# Reading an antibody's interface with prefoldin subunit 6

The binder, an antibody Fv, covers two helical stretches of prefoldin subunit 6 from the grass family (Poaceae), a surface that mixes hydrophobic side chains with charged and polar ones. Every structure and outcome here is a computational prediction, not a measurement.

Target sequence: MATAAAGLAPAKEVVEKKVELLKEIRAHEVAIAELDNLNPSRAVYQKAGNIFFRKSVKSVITTEQKQLDQAKARLSKLNQA

Starting design: VH: EVQLQQSGPELVKPGASVKMSCKASGYTFTAFYMHWVKQKPGQGLEWIGYIDPEDGNTKYNEKFKGKATLTSDKSSSTAYMELSSLTSEDSAVYYCARSPDFEYWGQGTLVTVSA VL: DIVMTQSPATLSVTPGDRVSLSCRASQSIDILLHWYRQKSHESPRLLIKYADELESGIPSRFSGSGSGSDFTLSINSVEPEDVGVYYCQNGLVPPTTFGSGTKLEIK

Modelled complex:
């Protein structure tokens, strides 16, 4: 049973992994694009449980950009073995 | 901003070797594979291979095994390609490009093999 | 190896024309297909990534479509600066092969 799927699993798994990383990349790109329309010093609030953390737009963009670069780097090295 | 700056053109004789460079800036060099691509005059693009600058791991197109050798130097953020036993078939422009989607390309290194 | 087949080899057009360039992969590559334009004496430039995502700085007259093994690059109104050779590329697995190219020229 498992052997019937084994010949297709590596290529399909690589596709799935790449597509999932691409979704992550696109989410960061969208977030950065939306934030770029705001004043960089403007305060935004991020919810963590019942507490809101105040951050600048510039700070959030910096974090998003770092996460975007990390996701692109992971995608760069994702190969079919 | 990401930049890939390649070494200048080479005029070399058949049978010699040549080593070219691709200096990266504007990103974490070791985090991304670096790819190399060949283009003969008036022809299309051929993928040569890649190197992982983090650990030196390489993968080559079978066509270029024994012809091309990929190396890198983390401290200078520079990738290298050496071509050996040059023939006229090696006369081409050689590009470096950063994966995953080759958004960034070097300007190319022209190699001319002439007797 | 995944073979990328492009057609036509050459496309002669008049500015303002709507054109479509075809790329077919010998195996399914899902959406992992990239398009480049190379102008004379320049490096290739990424136009469209992942089949349909326009690269930053590329004019909106360019678009991409397709998935699996059949892909299309469209230019809805060709400009003179669009002259060049267009390549598609397998983005799924090494070797990350390119198509043979479509030369776009102005008649």
């Amino acid at each position: 049973m498992a052997t019937a799927a084994a010949g297709l699993a590596p290529a399909k798994e690589v596709v799935e992994k790449k597509v999932e990383l691409l979704k992550e990349i696109r989410a960061h790109e969208v977030a950065i694009a939306e934030l770029d329309n705001l004043n960089p010093s403007r305060a935004v609030y991020q919810k963590a449980g019942n507490i809101f953390f105040r951050k600048s737009v510039k700070s959030v963009i910096t974090t998003e950009q770092k996460q975007l670069d990390q996701a692109k780097a992971r995608l760069s090295k994702l190969n079919q073995a | 901003e990401v930049q890939l700056q390649q070494s200048g053109p080479e005029l070399v004789k058949p049978g010699a070797s040549v080593k070219m460079s691709c200096k990266a800036s504007g990103y974490t060099f070791t985090a991304f594979y670096m790819h190399w691509v060949k283009q003969k005059p008036g022809q299309g693009l051929e993928w040569i291979g890649y190197i992982d600058p983090e650990d030196g791991n390489t993968k080559y197109n079978e066509k270029f095994k024994g012809k091309a050798t990929l190396t890198s130097d983390k401290s200078s953020s520079t990738a290298y390609m050496e071509l050996s036993s040059l023939t006229s078939e090696d006369s081409a422009v050689y590009y470096c490009a950063r994966s995953p989607d080759f958004e960034y390309w070097g300007q190319g290194t022209l190699v001319t093999v002439s007797a | 190896d995944i073979v990328m087949t492009q057609s036509p080899a050459t496309l002669s057009v008049t500015p303002g024309d709507r054109v479509s360039l075809s790329c077919r992969a010998s195996q399914s590559i899902d959406i992992l297909l990239h398009w480049y334009r190379q102008k004379s004496h320049e490096s290739p430039r990424l136009l469209i990534k992942y089949a349909d995502e326009l690269e930053s700085g590329i004019p909106s007259r360019f678009s991409g479509s397709g998935s699996g093994s059949d892909f299309t690059l469209s230019i809805n109104s060709v400009e003179p600066e669009d002259v060049g050779v267009y390549y598609c590329q397998n983005g799924l697995v090494p070797p990350t092969t390119f198509g043979s190219g479509t030369k776009l020229e102005i008649k």

Binder residues are marked HC (heavy chain) or LC (light chain) and numbered sequentially along each chain; unmarked residues are the target's. Each design is made from, and compared with, the template, meaning the best design so far.

## Design 1

Does LC E53I/G91D/L92V make the binder stick better? Yes, it is predicted to improve binding.

In CDR-L2, LC I53 packs against R26, giving up a salt bridge there but removing a negative charge near E29. In CDR-L3, LC D91 adds a salt bridge to its backbone hydrogen bond with K18. LC V92 keeps the leucine's contacts, and LC V93 now reaches V14. Better charge matching may explain the gain, though no edit is isolated. This becomes the template.

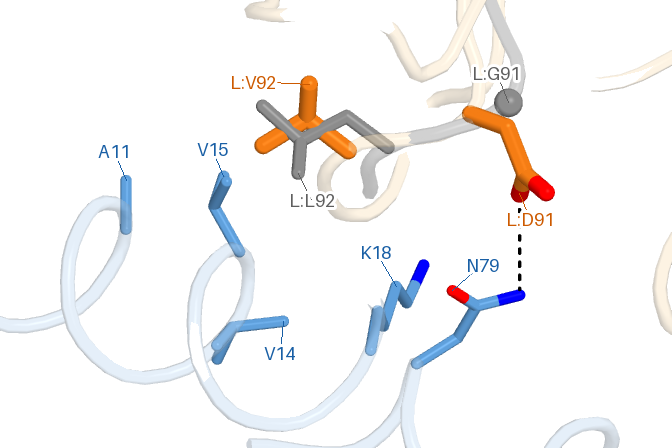
LC L92V and G91D near V14, V15 and K18, with old side chains gray, new ones orange and target residues blue. Only one of the repeated predictions is pictured each time, with dashes for its possible hydrogen bonds; the text counts only contacts that most of the models share.

## Design 2

Does HC A31P/P100I with LC D91G help or hurt? It hurts badly in the prediction.

The template's HC P100 rests on L75 and S76, LC D91 pairs with K18, and HC A31 only grazes the target. The variant cannot be placed reliably, so its contacts are unknown. Moving prolines into and out of loops may disturb their shape.

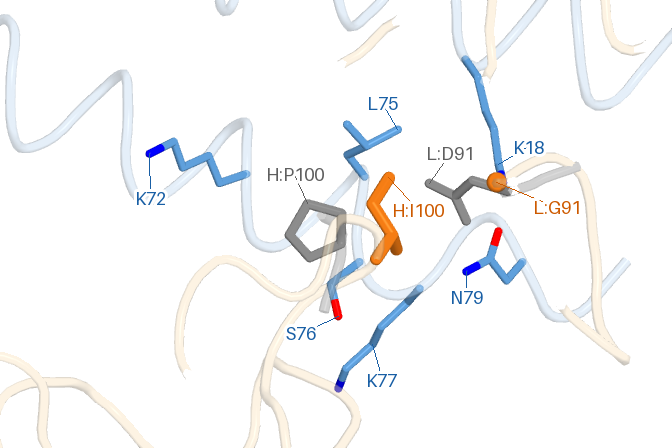
HC P100I and LC D91G, overlaid on the template's pose near K18, L75 and S76.

## Design 3

Is HC D52E/S99M with LC Y50R affinity-enhancing, affinity-reducing or neutral? It is predicted to be strongly affinity-reducing.

LC R50 stays on L22 and gains a salt bridge to E29. However, the longer HC E52 loses the aspartate's salt bridge to K77, and HC M99 cannot replace the serine's hydrogen bond to S76. Neighboring contacts with both residues also vanish, suggesting that short polar side chains fit here better.

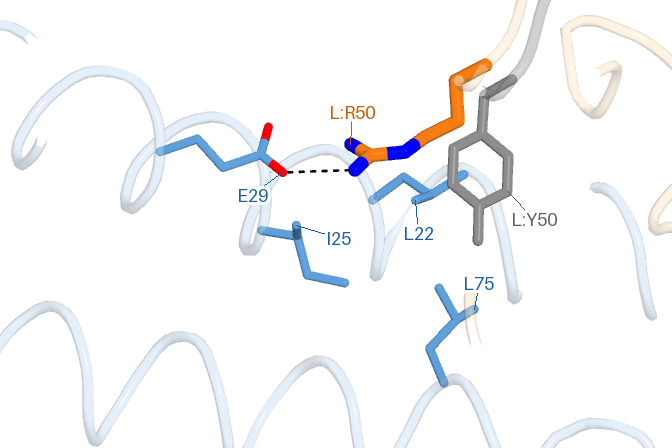
LC Y50R beside L22, I25 and E29.

## Design 4

Would HC A31L/H35F with LC I31V tighten binding? No, modelled binding gets worse.

In CDR-H1, HC L31 packs on A73, which alanine only brushed, while HC S99 loses its packing on S76. HC position 35 makes no consistent contact either way, and LC position 31 remains marginal. These contacts do not clearly explain the decline.

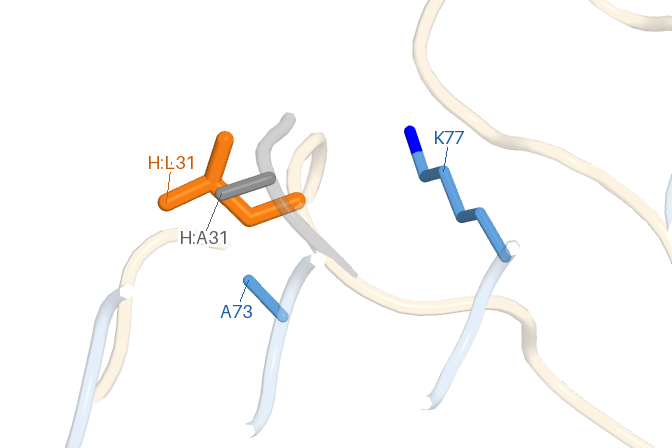
HC A31L beside A73 and K77.

## Design 5

Does HC Y33L help or hurt? It helps, according to the prediction.

This CDR-H1 leucine keeps the backbone hydrogen bond to S76 and the packing on K77 and Q80, and adds packing on S76. In CDR-H2, HC Y50 gains a hydrogen bond to the N79 backbone, and HC D52 gains one to Q80. Removing the bulky ring probably lets these neighbors settle closer. The edit joins the template.

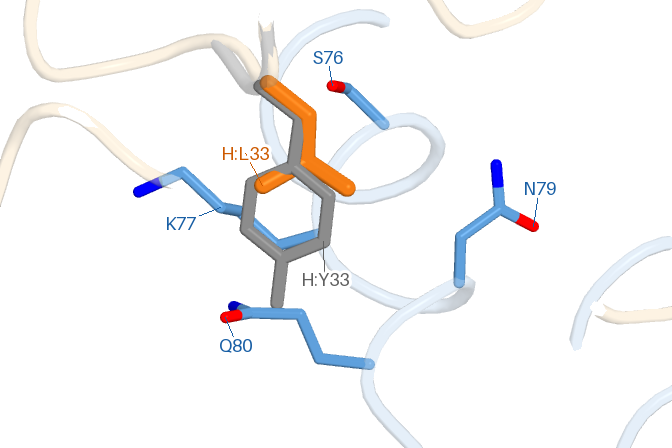
HC Y33L among S76, K77, N79 and Q80.

## Design 6

How would you classify the effect of HC T30A/F32I/N57T on affinity? It is computed to be affinity-reducing.

HC A30 retains the backbone hydrogen bond to K77, and HC T57 still bonds to Q80. HC I32 covers A73 and S76 but misses K72, which phenylalanine reached. Losing that broad ring is a plausible, though unisolated, cause.

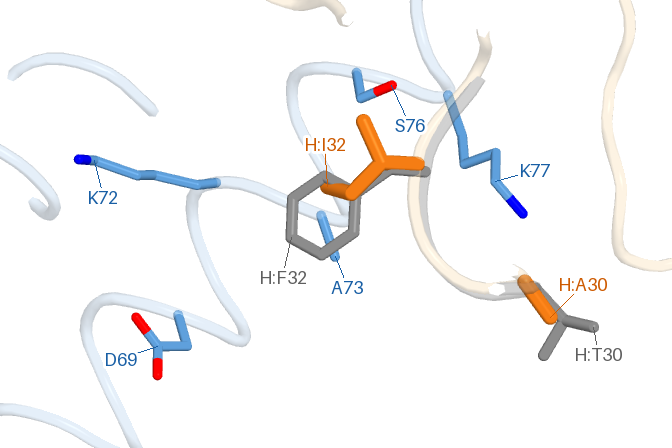
HC F32I and T30A near K72, A73, S76 and K77.

## Design 7

Does HC N57D/P100A with LC L32F improve the grip? No, predicted binding stays roughly where it was.

The HC replacements preserve their contacts with Q80, L75 and S76. LC F32, in CDR-L1, trades V15 for V19 and L22. That extra packing may be offset by lost salt bridges, from LC D91 to K18 and HC E54 to K77, and a lost hydrogen bond to N79. The template stands.

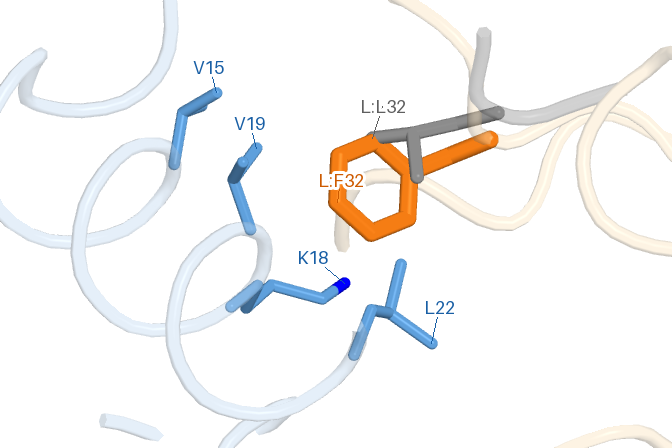
LC L32F beside V15, K18, V19 and L22.

## Design 8

Is HC N57Y with LC Y50V/P94L a help or a hindrance? The prediction makes it a severe hindrance.

In the template, HC N57 bonds to Q80, LC Y50 packs on L22, and LC P94 lies against N79. All three change size or shape at once, and no trustworthy pose emerges to show which matters.

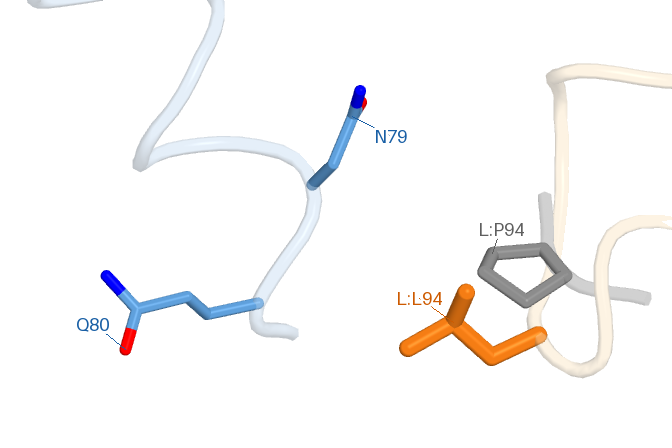
LC P94L near N79 and Q80.

## Design 9

Does HC Y50M enhance affinity, reduce it or leave it alone? It is predicted to be neutral.

Methionine still packs on N79 but loses the tyrosine's hydrogen bond there and its packing on Q80. HC N57 also releases Q80. In apparent compensation, HC K59 bonds to the backbones of N79 and Q80, and HC L33 reaches N79. The edit is not kept.

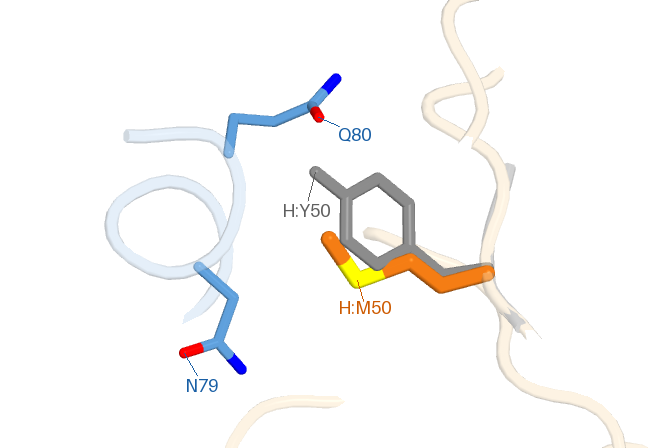
HC Y50M beside N79 and Q80.

## Design 10

Will HC L33I make the binder hold on better? No, modelled binding is about the same.

Isoleucine keeps the backbone hydrogen bond to S76 and packs on K77 and Q80. Some packing on S76 goes, as does the HC Y50 hydrogen bond to N79, at little apparent cost. Leucine stays.

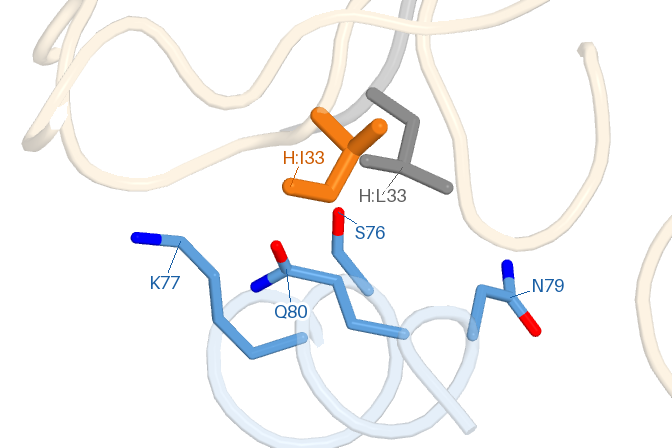
HC L33I among S76, K77, N79 and Q80.

## Design 11

Does LC L32V/K49R/Y50F help or hurt? It is predicted to help.

LC F50 adds L75 to the tyrosine's contact with L22, spanning both helices, and LC I53 now also packs on L22. The framework residue LC R49 keeps the salt bridge to E29, with its charge now near R26 instead of K72. LC V32 holds V15 but leaves K18, and LC D91 loses its salt bridge. Fuller hydrophobic packing may outweigh these losses, but the credit is shared. All three edits enter the template.

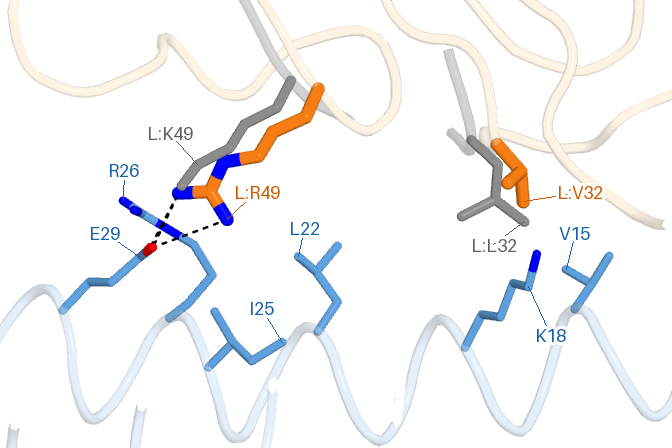
LC K49R and L32V near V15, K18, R26 and E29.

## Design 12

On this template, is HC L33I affinity-enhancing, affinity-reducing or neutral? It is computed to be neutral.

The backbone hydrogen bond to S76 and packing on K77 persist, while this position's packing on S76 and Q80 lapses, along with LC P94's on N79. The site seems to tolerate either branching pattern, and leucine remains.

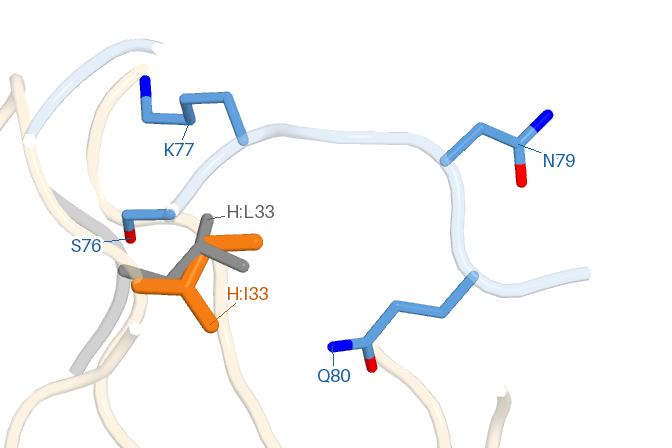
HC L33I near S76, K77 and Q80.

## Design 13

Does HC Y50M strengthen binding on this template? No, predicted binding hardly moves.

As before, methionine keeps N79, both it and HC N57 let go of Q80, and HC K59 bonds to the backbones of both target residues. This edge of the interface seems to allow alternative arrangements. Tyrosine stays.

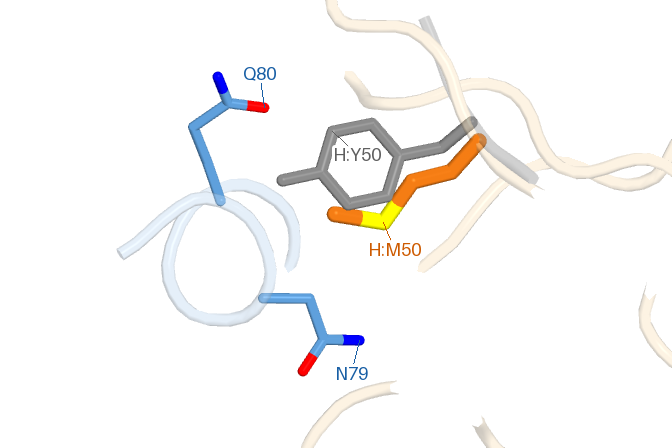
HC Y50M next to N79 and Q80.

## Design 14

Does LC D30W help or hurt? Neither, in the prediction.

Aspartate packs on V15 alone, whereas tryptophan also covers A11 and K12. These added contacts lie at the rim, where they may be too exposed to matter. The template is unchanged.

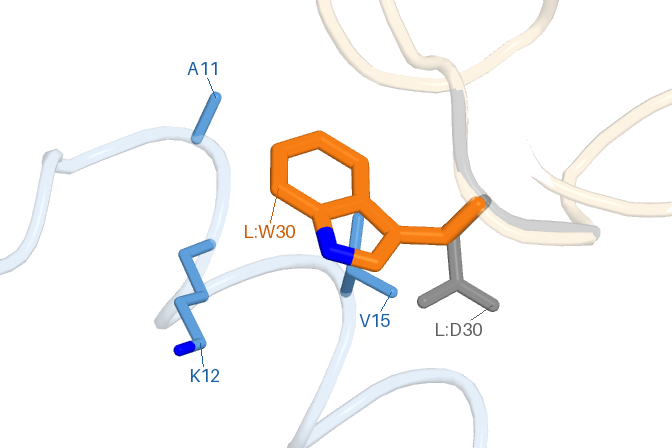
LC D30W beside A11, K12 and V15.

## Design 15

Which way does LC D91W move affinity, if at all? It is predicted to be affinity-reducing.

Tryptophan keeps the backbone hydrogen bond to K18 and reaches N79, which also gains a hydrogen bond from HC P100's backbone. But HC D52 loses packing on Q80, HC N57 its bond to Q80, and LC V93 its contact with V14. The template already lacks the K18 salt bridge, so disruptive bulk is the likelier explanation.

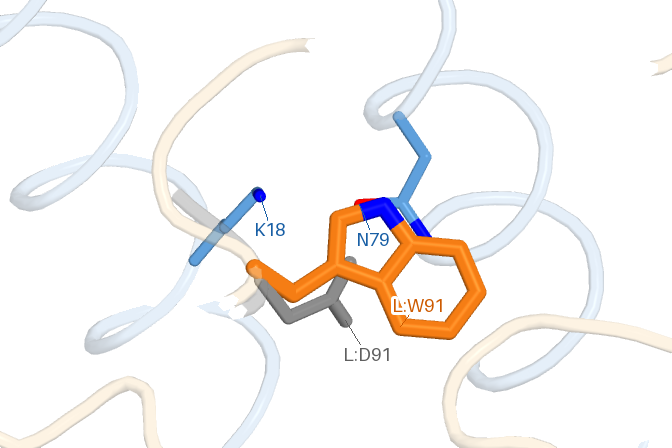
LC D91W with K18 and N79.

## Design 16

Does LC I53V give a firmer hold? No, computed binding stays about level.

The shorter valine still packs on R26 but no longer reaches L22, and LC R49 sits nearer the like-charged K72. Neither shift seems to matter much. Isoleucine is retained.

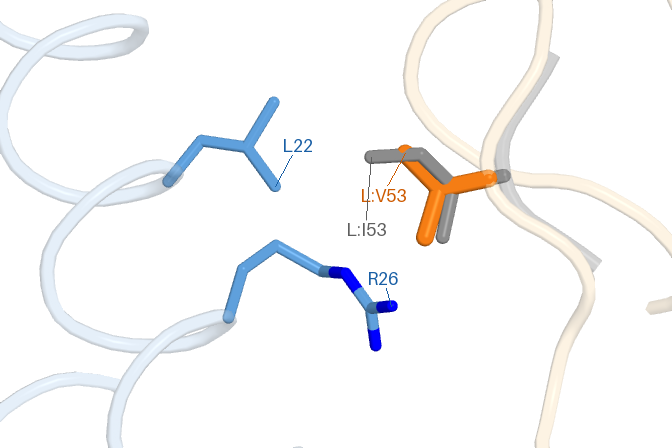
LC I53V beside L22 and R26.

## Design 17

Does HC F32Y/Y50K with LC F50H help or hurt? It is predicted to hurt a great deal.

HC Y32 keeps its packing and adds a hydrogen bond to the D69 backbone. HC K50 bonds to the N79 backbone but gives up packing on N79 and Q80, while the more polar LC H50 loses L75. Other contacts with Q80 and V14 also go. The new hydrogen bonds apparently cannot repay the lost packing.

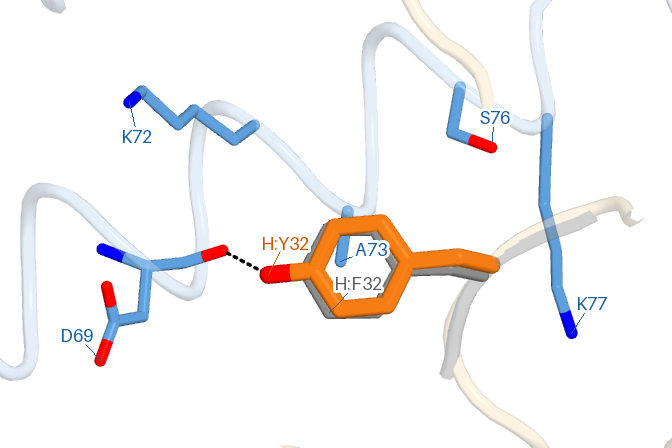
HC F32Y near D69, K72, A73 and S76.

## Design 18

How does HC L33Q/D52N/D101W classify for affinity? It is modelled as neutral.

HC Q33 keeps S76 and K77 but loses Q80, as do HC Y50 and N57 in part. HC N52 swaps the K77 salt bridge for a hydrogen bond. In CDR-H3, HC W101 packs on I25, K72 and L75, where aspartate made no lasting contact, and LC D91 regains its salt bridge. Gains and losses may cancel, and the template stands.

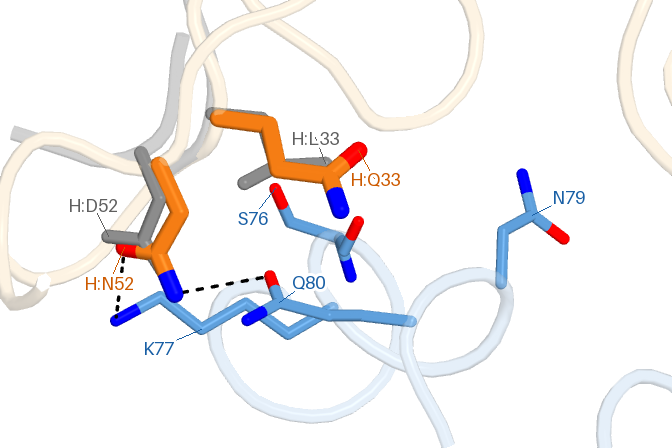
HC L33Q and D52N among S76, K77 and Q80.

## What this target wants

The best overall is design 11, carrying HC Y33L and LC L32V/K49R/Y50F/E53I/G91D/L92V. It is predicted to bind far better than the start, with moderate confidence in the modelled interface.

Final design: VH: EVQLQQSGPELVKPGASVKMSCKASGYTFTAFLMHWVKQKPGQGLEWIGYIDPEDGNTKYNEKFKGKATLTSDKSSSTAYMELSSLTSEDSAVYYCARSPDFEYWGQGTLVTVSA VL: DIVMTQSPATLSVTPGDRVSLSCRASQSIDIVLHWYRQKSHESPRLLIRFADILESGIPSRFSGSGSGSDFTLSINSVEPEDVGVYYCQNDVVPPTTFGSGTKLEIK

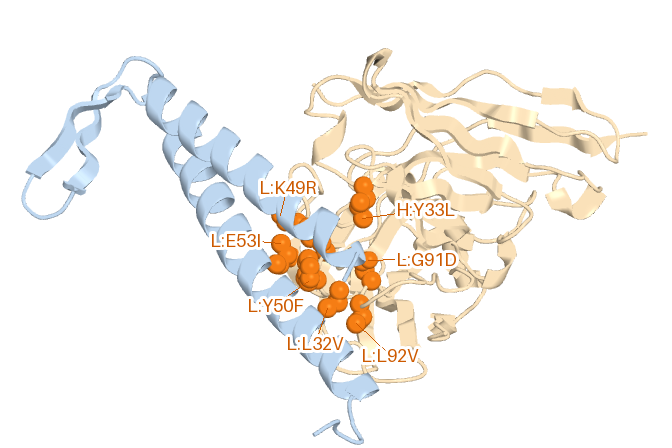
The final complex, with the target pale blue, the binder pale orange and side chains that differ from the start as orange spheres.

Along K72 to Q80, the predictions favor phenylalanine at HC 32, a medium-sized side chain such as leucine or isoleucine at HC 33, and short polar residues at HC 52 and 99 to engage K77 and S76. HC 50 accepts tyrosine or methionine against N79.

On the other helix, they favor phenylalanine at LC 50 to span L22 and L75, isoleucine or valine at LC 53 against R26, and a positive charge at LC 49 for E29. Valines at LC 32 and 92 cover V15, and aspartate suits LC 91 beside K18.

The predictions argue against tyrosine at HC 33, tryptophan at LC 91, and trading packing for polar contacts at either chain's position 50. That last warning, like most preferences here, rests on combined edits and is less certain than the single-edit results. Extra contacts alone, such as those of LC W30, need not improve predicted binding.